Researcher: The target is a cyclic-phosphate processing receiver domain-containing protein from Alphaproteobacteria, possibly just one domain of it. The binder is a nanobody, numbered sequentially along its chain.

Target sequence: MRIFLNDERLPPEDGKGWIIVRSVGDAITWVEANGFPVFVSFDNDLGEREPEGRCFASWLLELDMDLGDMPEDFAFYVHSQNVVAADHIRSRIDGHLAERTREKAAGRPWPPQRPREPWGRLG

Starting nanobody: QVQLQESGGGLVQAGGSLRLSCAASGRDFILLAMGWFRQAPGKEREFVTAIRLASGRTNYADSVKGRFTISRDNAKNTAYLQMNSLKPEDTAVYYCAGIVISADSPGEREYYWGQGTQVTVSS

Co-folded model of the target and the binder:
């Protein structure tokens, strides 16, 4: 399952079977119904009154920290022209993937057990 | 901005039941989780229960396990707390709490609290 997050544009005509979602809310609804995607192409600016695409990136990472559902071959692209937001999305996801790789290489289970706190397992 | 509105508190006899509701409203936010904390007179606020809205995973304080049940209605951005087999020691102000991602801090978690609702359990 490949997700293309953009409020107006269509994905590349590359024959790869994109699921098109037009908002973060729609993207979350899709993932809840269909499972964790193997690939996401992010835009950030999804309309003046809509949560930004980097919120969806953060939501996916929190879902992986909660359930461990992110596929081993998960990959992503950021097609946003908003350079600051694109760098933020890349940095957050790259950092998460690097930590997951380190933890698995050390033989520790994923997701890691967090110290018990009132909100710890909630994200 | 996000607002949390609690309802459902009141006076009940020991062994009785109450159901609390917490509805989140606002613009440009994604809810990650909702839950309840409580504060009895002269005591620190303590965690009661929480639910992740995407997965439905729950966490309960040991003192309420088996007696309290948290649930959600994602369409209404609402969480419910069913409190059964209430004891006098459950007497407290119950505060709804929420974890959100908002436009003001894209990709960062923000924590919101309701005003609290009184629950009084008489023997």
């Amino acid at each position: 399952m490949r997700i293309f997050l953009n409020d107006e544009r269509l994905p590349p005509e590359d024959g790869k079977g994109w699921i098109i979602v037009r908002s973060v809310g729609d993207a979350i609804t899709w993932v809840e119904a269909n499972g964790f995607p193997v690939f996401v192409s992010f835009d950030n600016d999804l309309g003046e009154r809509e949560p930004e695409g980097r919120c969806f990136a953060s939501w996916l990472l929190e879902l992986d920290m909660d359930l461990g559902d992110m596929p081993e071959d998960f990959a992503f692209y950021v097609h946003s022209q908003n350079v600051v937001a694109a760098d933020h999305i890349r940095s957050r996801i790259d950092g998460h993937l690097a930590e997951r790789t380190r933890e698995k290489a050390a033989g520790r289970p994923w997701p890691p057990q967090r110290p018990r706190e009132p909100w710890g397992r909630l994200g | 901005q996000v607002q949390l509105q609690e309802s459902g508190g009141g006076l009940v006899q020991a062994g009785g039941s109450l159901r609390l509701s917490c509805a989140a409203s606002g613009r440009d936010f994604i809810l990650l989780a909702m839950g309840w904390f409580r504060q009895a007179p002269g005591k620190e606020r303590e965690f009661v229960t929480a639910i992740r809205l995407a997965s439905g995973r729950t966490n309960y304080a040991d003192s309420v396990k088996g007696r309290f049940t948290i649930s959600r209605d994602n369409a209404k951005n609402t969480a419910y707390l069913q409190m059964n087999s209430l004891k006098p020691e459950d007497t407290a102000v119950y505060y709804c709490a929420g974890i959100v991602i908002s436009a003001d801090s894209p990709g960062e978690r923000e924590y919101y609290w309701g005003q609290g609702t009184q629950v009084t359990v008489s023997s």

What is the site like?

Modeller: It combines a helical face carrying Trp59, Glu62 and Asp66, a loop around Pro51, and a tail containing Trp119 and Leu122. All the structures and binding effects we discuss are computed, not measured. Each step makes swaps in the template, the best nanobody so far.

Researcher: Gain, loss or no change from Gly35Asp/Leu53Thr/Tyr111Phe?

Modeller: Essentially no predicted change, so the template stays. Binder positions 35 and 53 only graze the target before and after. The pose shifts, and the ring at 111 in CDR3 moves from the target's Trp119 to Leu122, perhaps trading one hydrophobic contact for another.

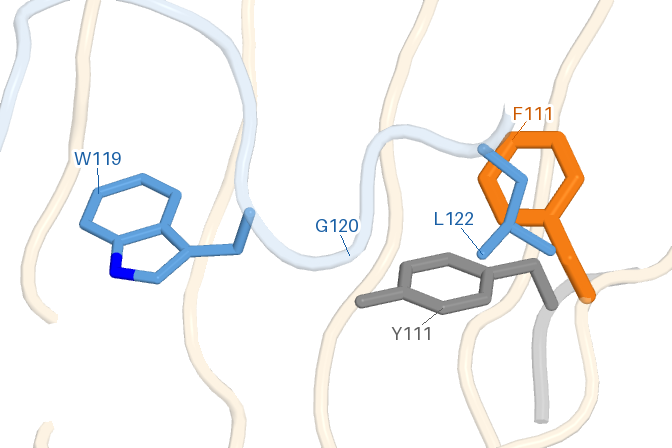
Tyr111Phe near target Trp119 and Leu122, with the old side chain gray, the new one orange and target residues blue. Only one of the repeated predictions is pictured each time, with dashes for its possible hydrogen bonds; the text counts only contacts that most of the models share.

Researcher: If the Arg109Ser variant were made, would it lose grip on the target?

Modeller: No, its predicted grip stays about the same, and the template is unchanged. This CDR3 arginine only brushes the target's Glu62, Leu122 and Gly123, so there seems little to lose when serine makes no lasting contact.

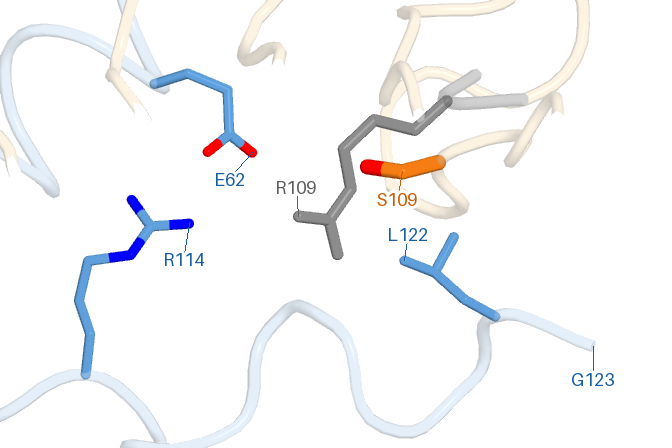
Arg109Ser with target Glu62, Arg114, Leu122 and Gly123.

Researcher: Explain how Ala33Trp changes binding.

Modeller: It erodes predicted binding and is dropped. Ala33 in CDR1 lies just within reach of the target's Leu122. With tryptophan, the complex cannot be placed reliably, so crowding is only a guess.

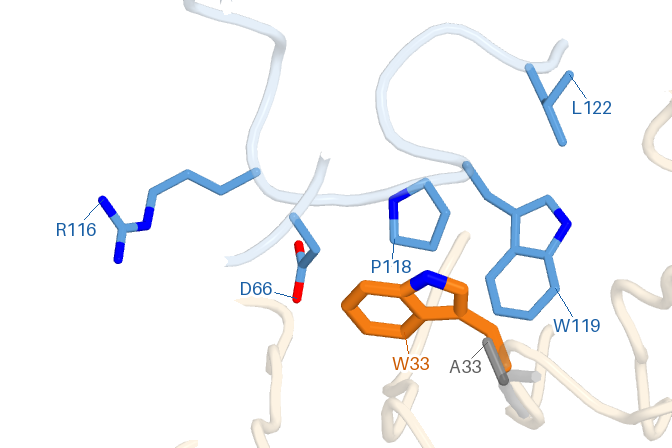
Ala33Trp with target Asp66, Trp119 and Leu122.

Researcher: How does Asp28Ile alter the way the binder recognises the target?

Modeller: Predicted recognition improves greatly, and this becomes the template. The CDR1 aspartate rests against the target's Arg49 alone, whereas isoleucine covers Arg49, Glu50 and Pro51. A branched hydrocarbon probably suits the proline ring better than a carboxylate, especially beside an acidic residue. The binder's Ile101 also gains contact with target Ser58 and Trp59.

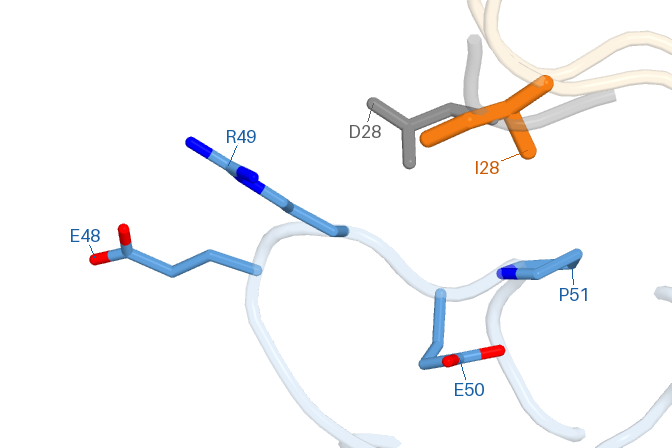
Asp28Ile with target Arg49, Glu50 and Pro51.

Researcher: How would you characterise the impact of Glu108Gly on the bound state?

Modeller: The modelled bound state is destabilised, so the template stands. Glu108 in CDR3 hydrogen-bonds to the target's His88 and forms a salt bridge with Arg92. Glycine keeps neither and the pose shifts, suggesting that those links help hold this arrangement.

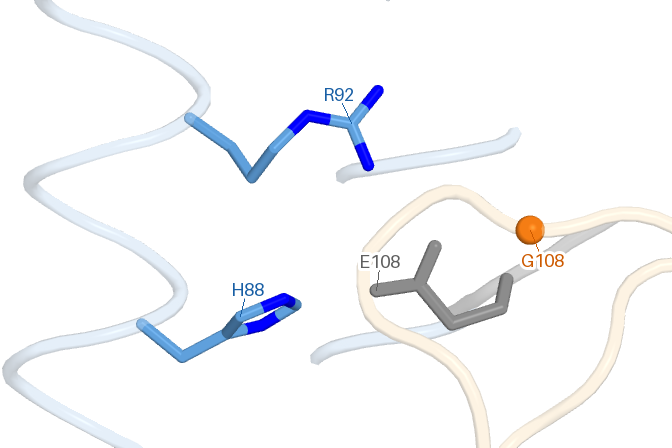
Glu108Gly with target His88 and Arg92.

Researcher: What does Ala50Arg do to the strength of the complex?

Modeller: It weakens the predicted complex greatly and is discarded. Ala50 in CDR2 has no persistent contact, while arginine reaches the target's Trp119. A long, charged side chain may cost more to fit there than the contact returns.

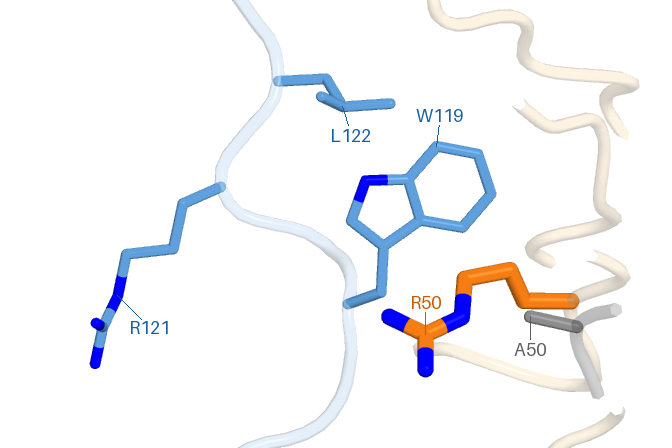
Ala50Arg with target Trp119, Arg121 and Leu122.

Researcher: Gain, loss or no change from Ile99Val?

Modeller: A predicted loss, so isoleucine stays. Both residues lie against the target's Trp119 from CDR3, but valine is one carbon smaller and may fill the space less well. The binder's Arg57 also loses its salt bridge to target Asp66.

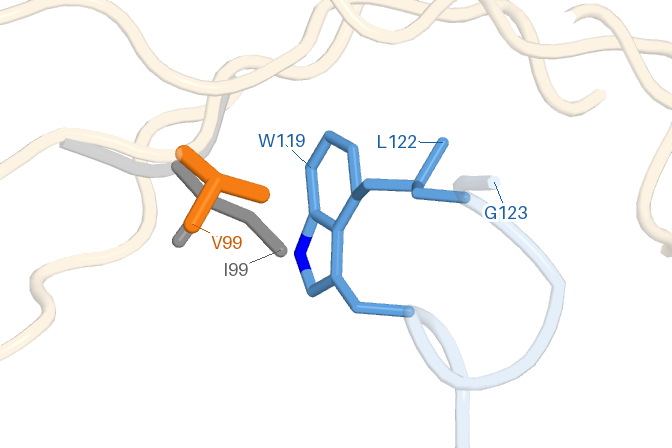
Ile99Val with target Trp119, Leu122 and Gly123.

Researcher: Would an Ala97Val/Gly98Asn/Glu108Ile variant lose grip?

Modeller: Yes, its predicted grip loosens greatly, and it is set aside. The pose shifts and all three CDR3 positions disengage: 97 and 98 from the target's Trp119, and 108 from His88 and Arg92. The blame cannot be assigned to any one swap.

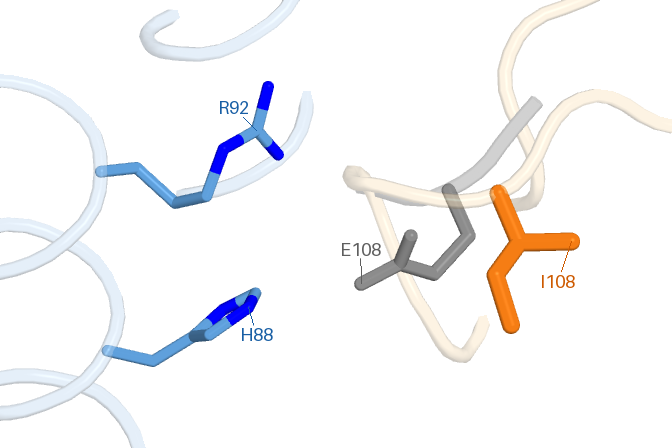
Glu108Ile with target His88 and Arg92.

Researcher: Briefly, how does Leu32Tyr/Ala103Gly/Tyr111Ile change binding?

Modeller: It boosts predicted binding, and all three swaps enter the template. In CDR1, Leu32 contacts the target's Glu62, while tyrosine spans Trp59, Glu62, Leu63 and Asp66 and hydrogen-bonds to Asp66. In CDR3, Gly103 makes a backbone hydrogen bond with target Glu52 where alanine had no stable contact, and position 111 moves from target Trp119 to Glu117. The pose shifts too, so this step alone cannot divide the credit.

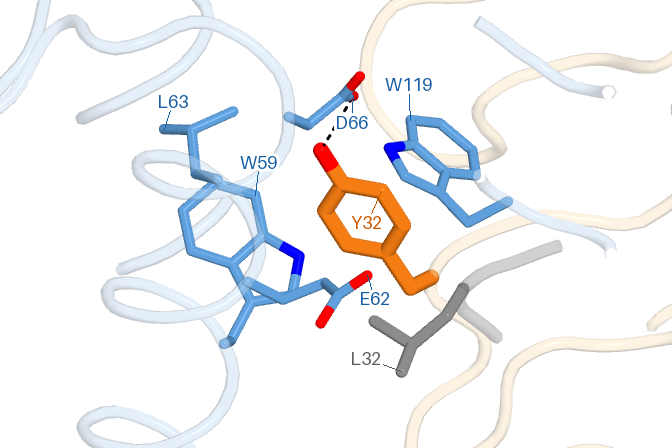
Leu32Tyr with target Trp59, Glu62, Leu63 and Asp66.

Researcher: How does Tyr32Leu alter recognition?

Modeller: Predicted recognition worsens greatly, so tyrosine stays. Leucine retains only the contact with target Glu62. The binder's Ser55 and Arg57 regain hydrogen bonds to target Asp66, but these do not compensate. This reversal isolates the tyrosine's value, which probably comes from a broad ring lying on the helix with a hydroxyl for Asp66.

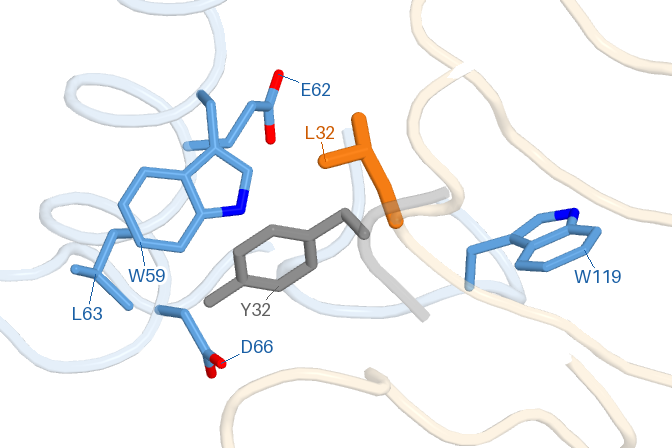
Tyr32Leu with target Trp59, Glu62, Leu63 and Asp66.

Researcher: What is the impact of Arg57Asp/Ser105Ala/Ile111Phe on the bound state?

Modeller: It is strongly destabilised in the prediction, and none of these is kept. Binder positions 57 and 105 remain marginal contacts, 111 moves from target Glu117 to Trp119, and the binder's Glu108 loses its salt bridge to target Arg92. Another carboxylate near the acidic helix could be unfavourable, but the causes are not separated.

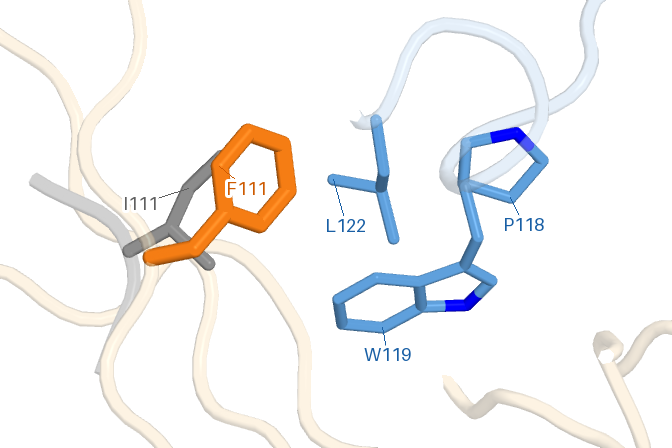
Ile111Phe with target Pro118, Trp119 and Leu122, the old binder laid onto the new pose.

Researcher: What does Tyr32Lys do to the strength of the complex?

Modeller: It weakens the predicted complex greatly, leaving the template as it is. No trustworthy pose emerges, so the lysine's contacts are unknown. A positive charge might seem suited to the target's Glu62 and Asp66, but presumably cannot replace a ring covering Trp59 and Leu63.

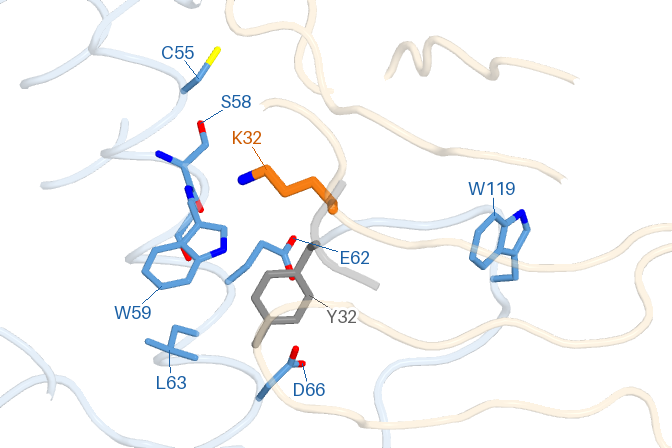
Tyr32Lys with target Trp59, Glu62, Leu63 and Asp66.

Researcher: Gain, loss or no change from Ile30Val/Ser105Asn/Arg109Gly?

Modeller: A large predicted loss, with no dependable pose, so these are dropped. In the template, Ile30 in CDR1 nestles against the target's Val24, Ile28 and Pro51, and Ser105 is peripheral. Arg109 now forms salt bridges with target Glu62 and Glu117. Trimming the isoleucine or removing the charge could each matter.

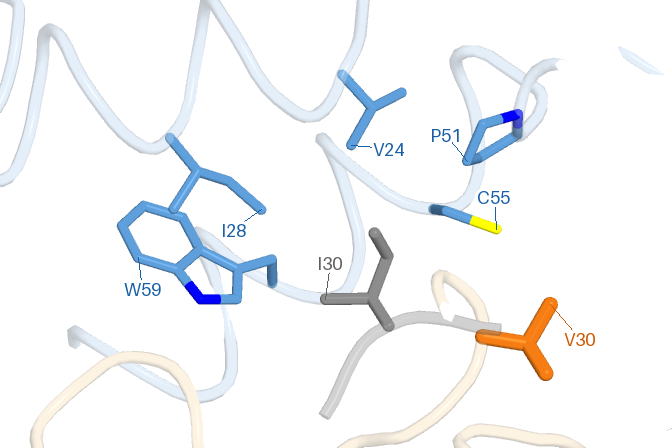
Ile30Val with target Val24, Ile28 and Pro51.

Researcher: Would Glu108Gly loosen the grip of the current template?

Modeller: No, the predicted grip tightens, and this becomes the template. Here the glutamate has its salt bridge to target Arg92 but already lacks the His88 bond. Glycine gives up the bridge, while the binder's Phe47 gains contact with target Trp119 and its Asn59 hydrogen-bonds to that residue's backbone. The same swap hurt earlier, so glutamate may be worth less in this pose, where a flexible CDR3 perhaps lets the binder settle onto the tail.

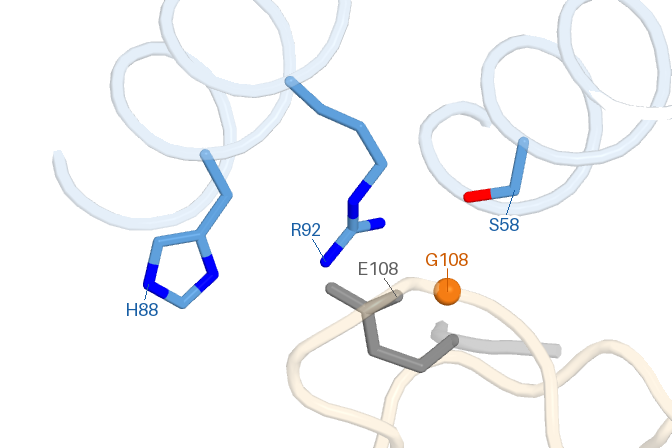
Glu108Gly with target Ser58, His88 and Arg92.

Researcher: How does Arg109Tyr change binding?

Modeller: It sharply erodes predicted binding and is not kept. Tyrosine reaches the target's Pro118 and Trp119 but gives up the salt bridges to Glu62 and Glu117. The binder's Asn59 loses its hydrogen bond too. Arginine was dispensable at the start, so it seems to matter once the pose lets it link helix and tail.

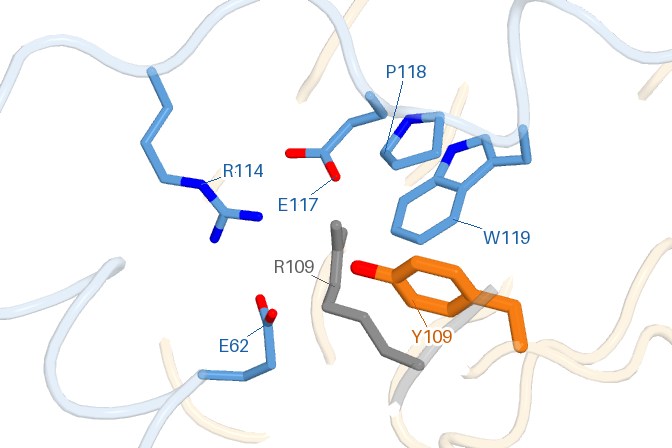
Arg109Tyr with target Glu62, Glu117, Pro118 and Trp119.

Researcher: How does Ile28Pro in the binder alter recognition?

Modeller: Predicted recognition worsens greatly, so isoleucine remains. Proline keeps the contact with target Pro51 but loses Arg49 and Glu50. Being nonpolar appears insufficient: proline has less reach and may also constrain the CDR1 backbone.

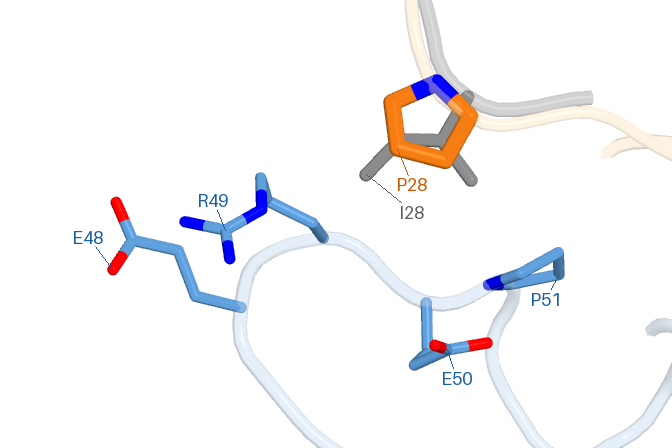
Ile28Pro with target Arg49, Glu50 and Pro51.

Researcher: How would you characterise the impact of Ala50His on the bound state?

Modeller: The computed bound state is destabilised, and alanine stays. Ala50 by now touches the target's Trp119. Histidine adds contact with Leu122 and a hydrogen bond to its backbone, but the binder's Arg57 and Asn59 lose their links to target Gly123 and Trp119. As with arginine, the larger side chain may interfere with how the tail sits.

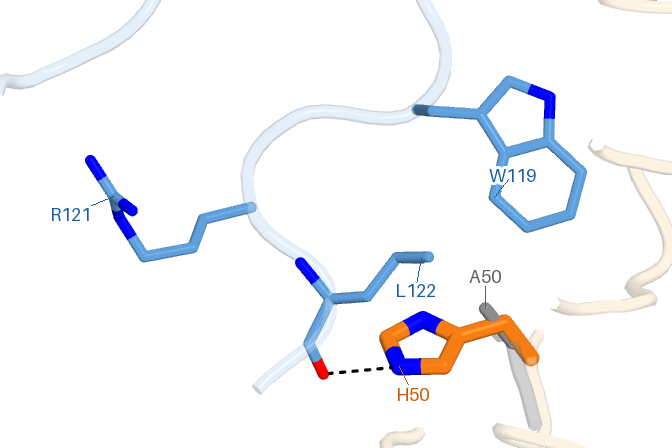
Ala50His with target Trp119, Arg121 and Leu122.

Researcher: What does Tyr32Trp/Ile99Val/Gly103Asp do to the strength of the complex?

Modeller: It weakens the predicted complex greatly, and the template holds. Tryptophan covers the same helical residues as tyrosine without the hydrogen bond to target Asp66. Val99 still meets target Trp119, though that swap hurt on its own earlier. Asp103 forms a salt bridge with target Arg54, where glycine had a backbone hydrogen bond, but sits near the like charge of Glu52. Any of the three could contribute.

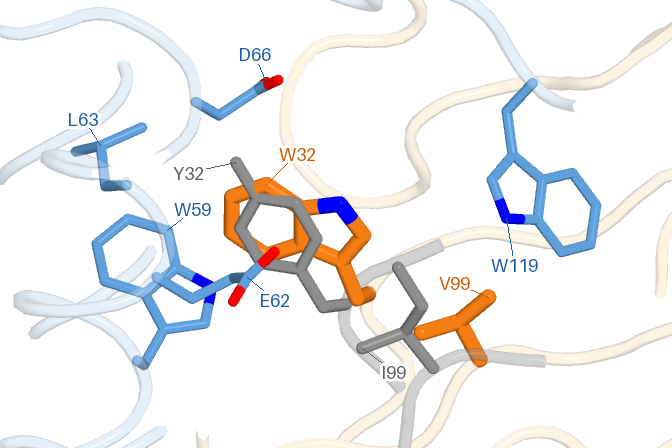
Tyr32Trp and Ile99Val with target Trp59, Glu62, Asp66 and Trp119.

Researcher: Which design comes out best overall?

Modeller: The one carrying Asp28Ile/Leu32Tyr/Ala103Gly/Glu108Gly/Tyr111Ile. It is predicted to bind far better than the start, with a confidently modelled interface.

Its sequence: QVQLQESGGGLVQAGGSLRLSCAASGRIFILYAMGWFRQAPGKEREFVTAIRLASGRTNYADSVKGRFTISRDNAKNTAYLQMNSLKPEDTAVYYCAGIVISGDSPGGREIYWGQGTQVTVSS

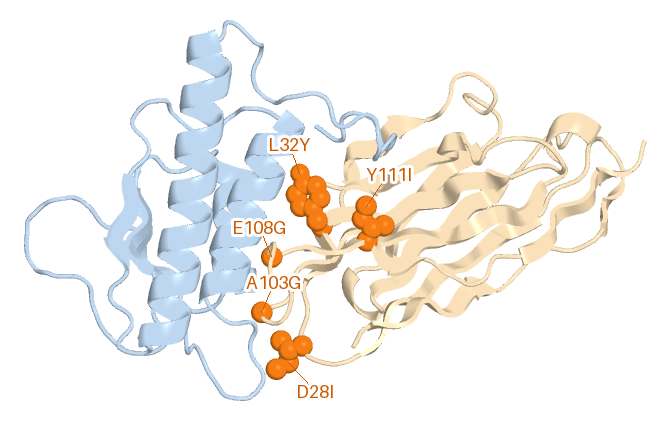
The whole final complex, with the target pale blue, the binder pale orange and side chains that differ from the start as orange spheres.

Researcher: So what does this target want from a binder?

Modeller: The predictions favour isoleucine at binder position 28 against the target's Arg49 to Pro51, with Ile30 on the neighbouring hydrophobic patch. At 32 they favour tyrosine, whose ring covers the helix while its hydroxyl reaches target Asp66. The target's Trp119 is surrounded by the binder's nonpolar Phe37, Phe47, Ala50, Ala97, Ile99 and Ile111. In this pose, arginine is preferred at 109, between target Glu62 and Glu117, and glycine at 108.

They disfavour bulk at binder positions 33 and 50, aspartate or proline at 28, leucine or lysine at 32, and shortening Ile99. Extra contacts do not guarantee better predicted binding, and a swap is worth reassessing whenever the pose moves.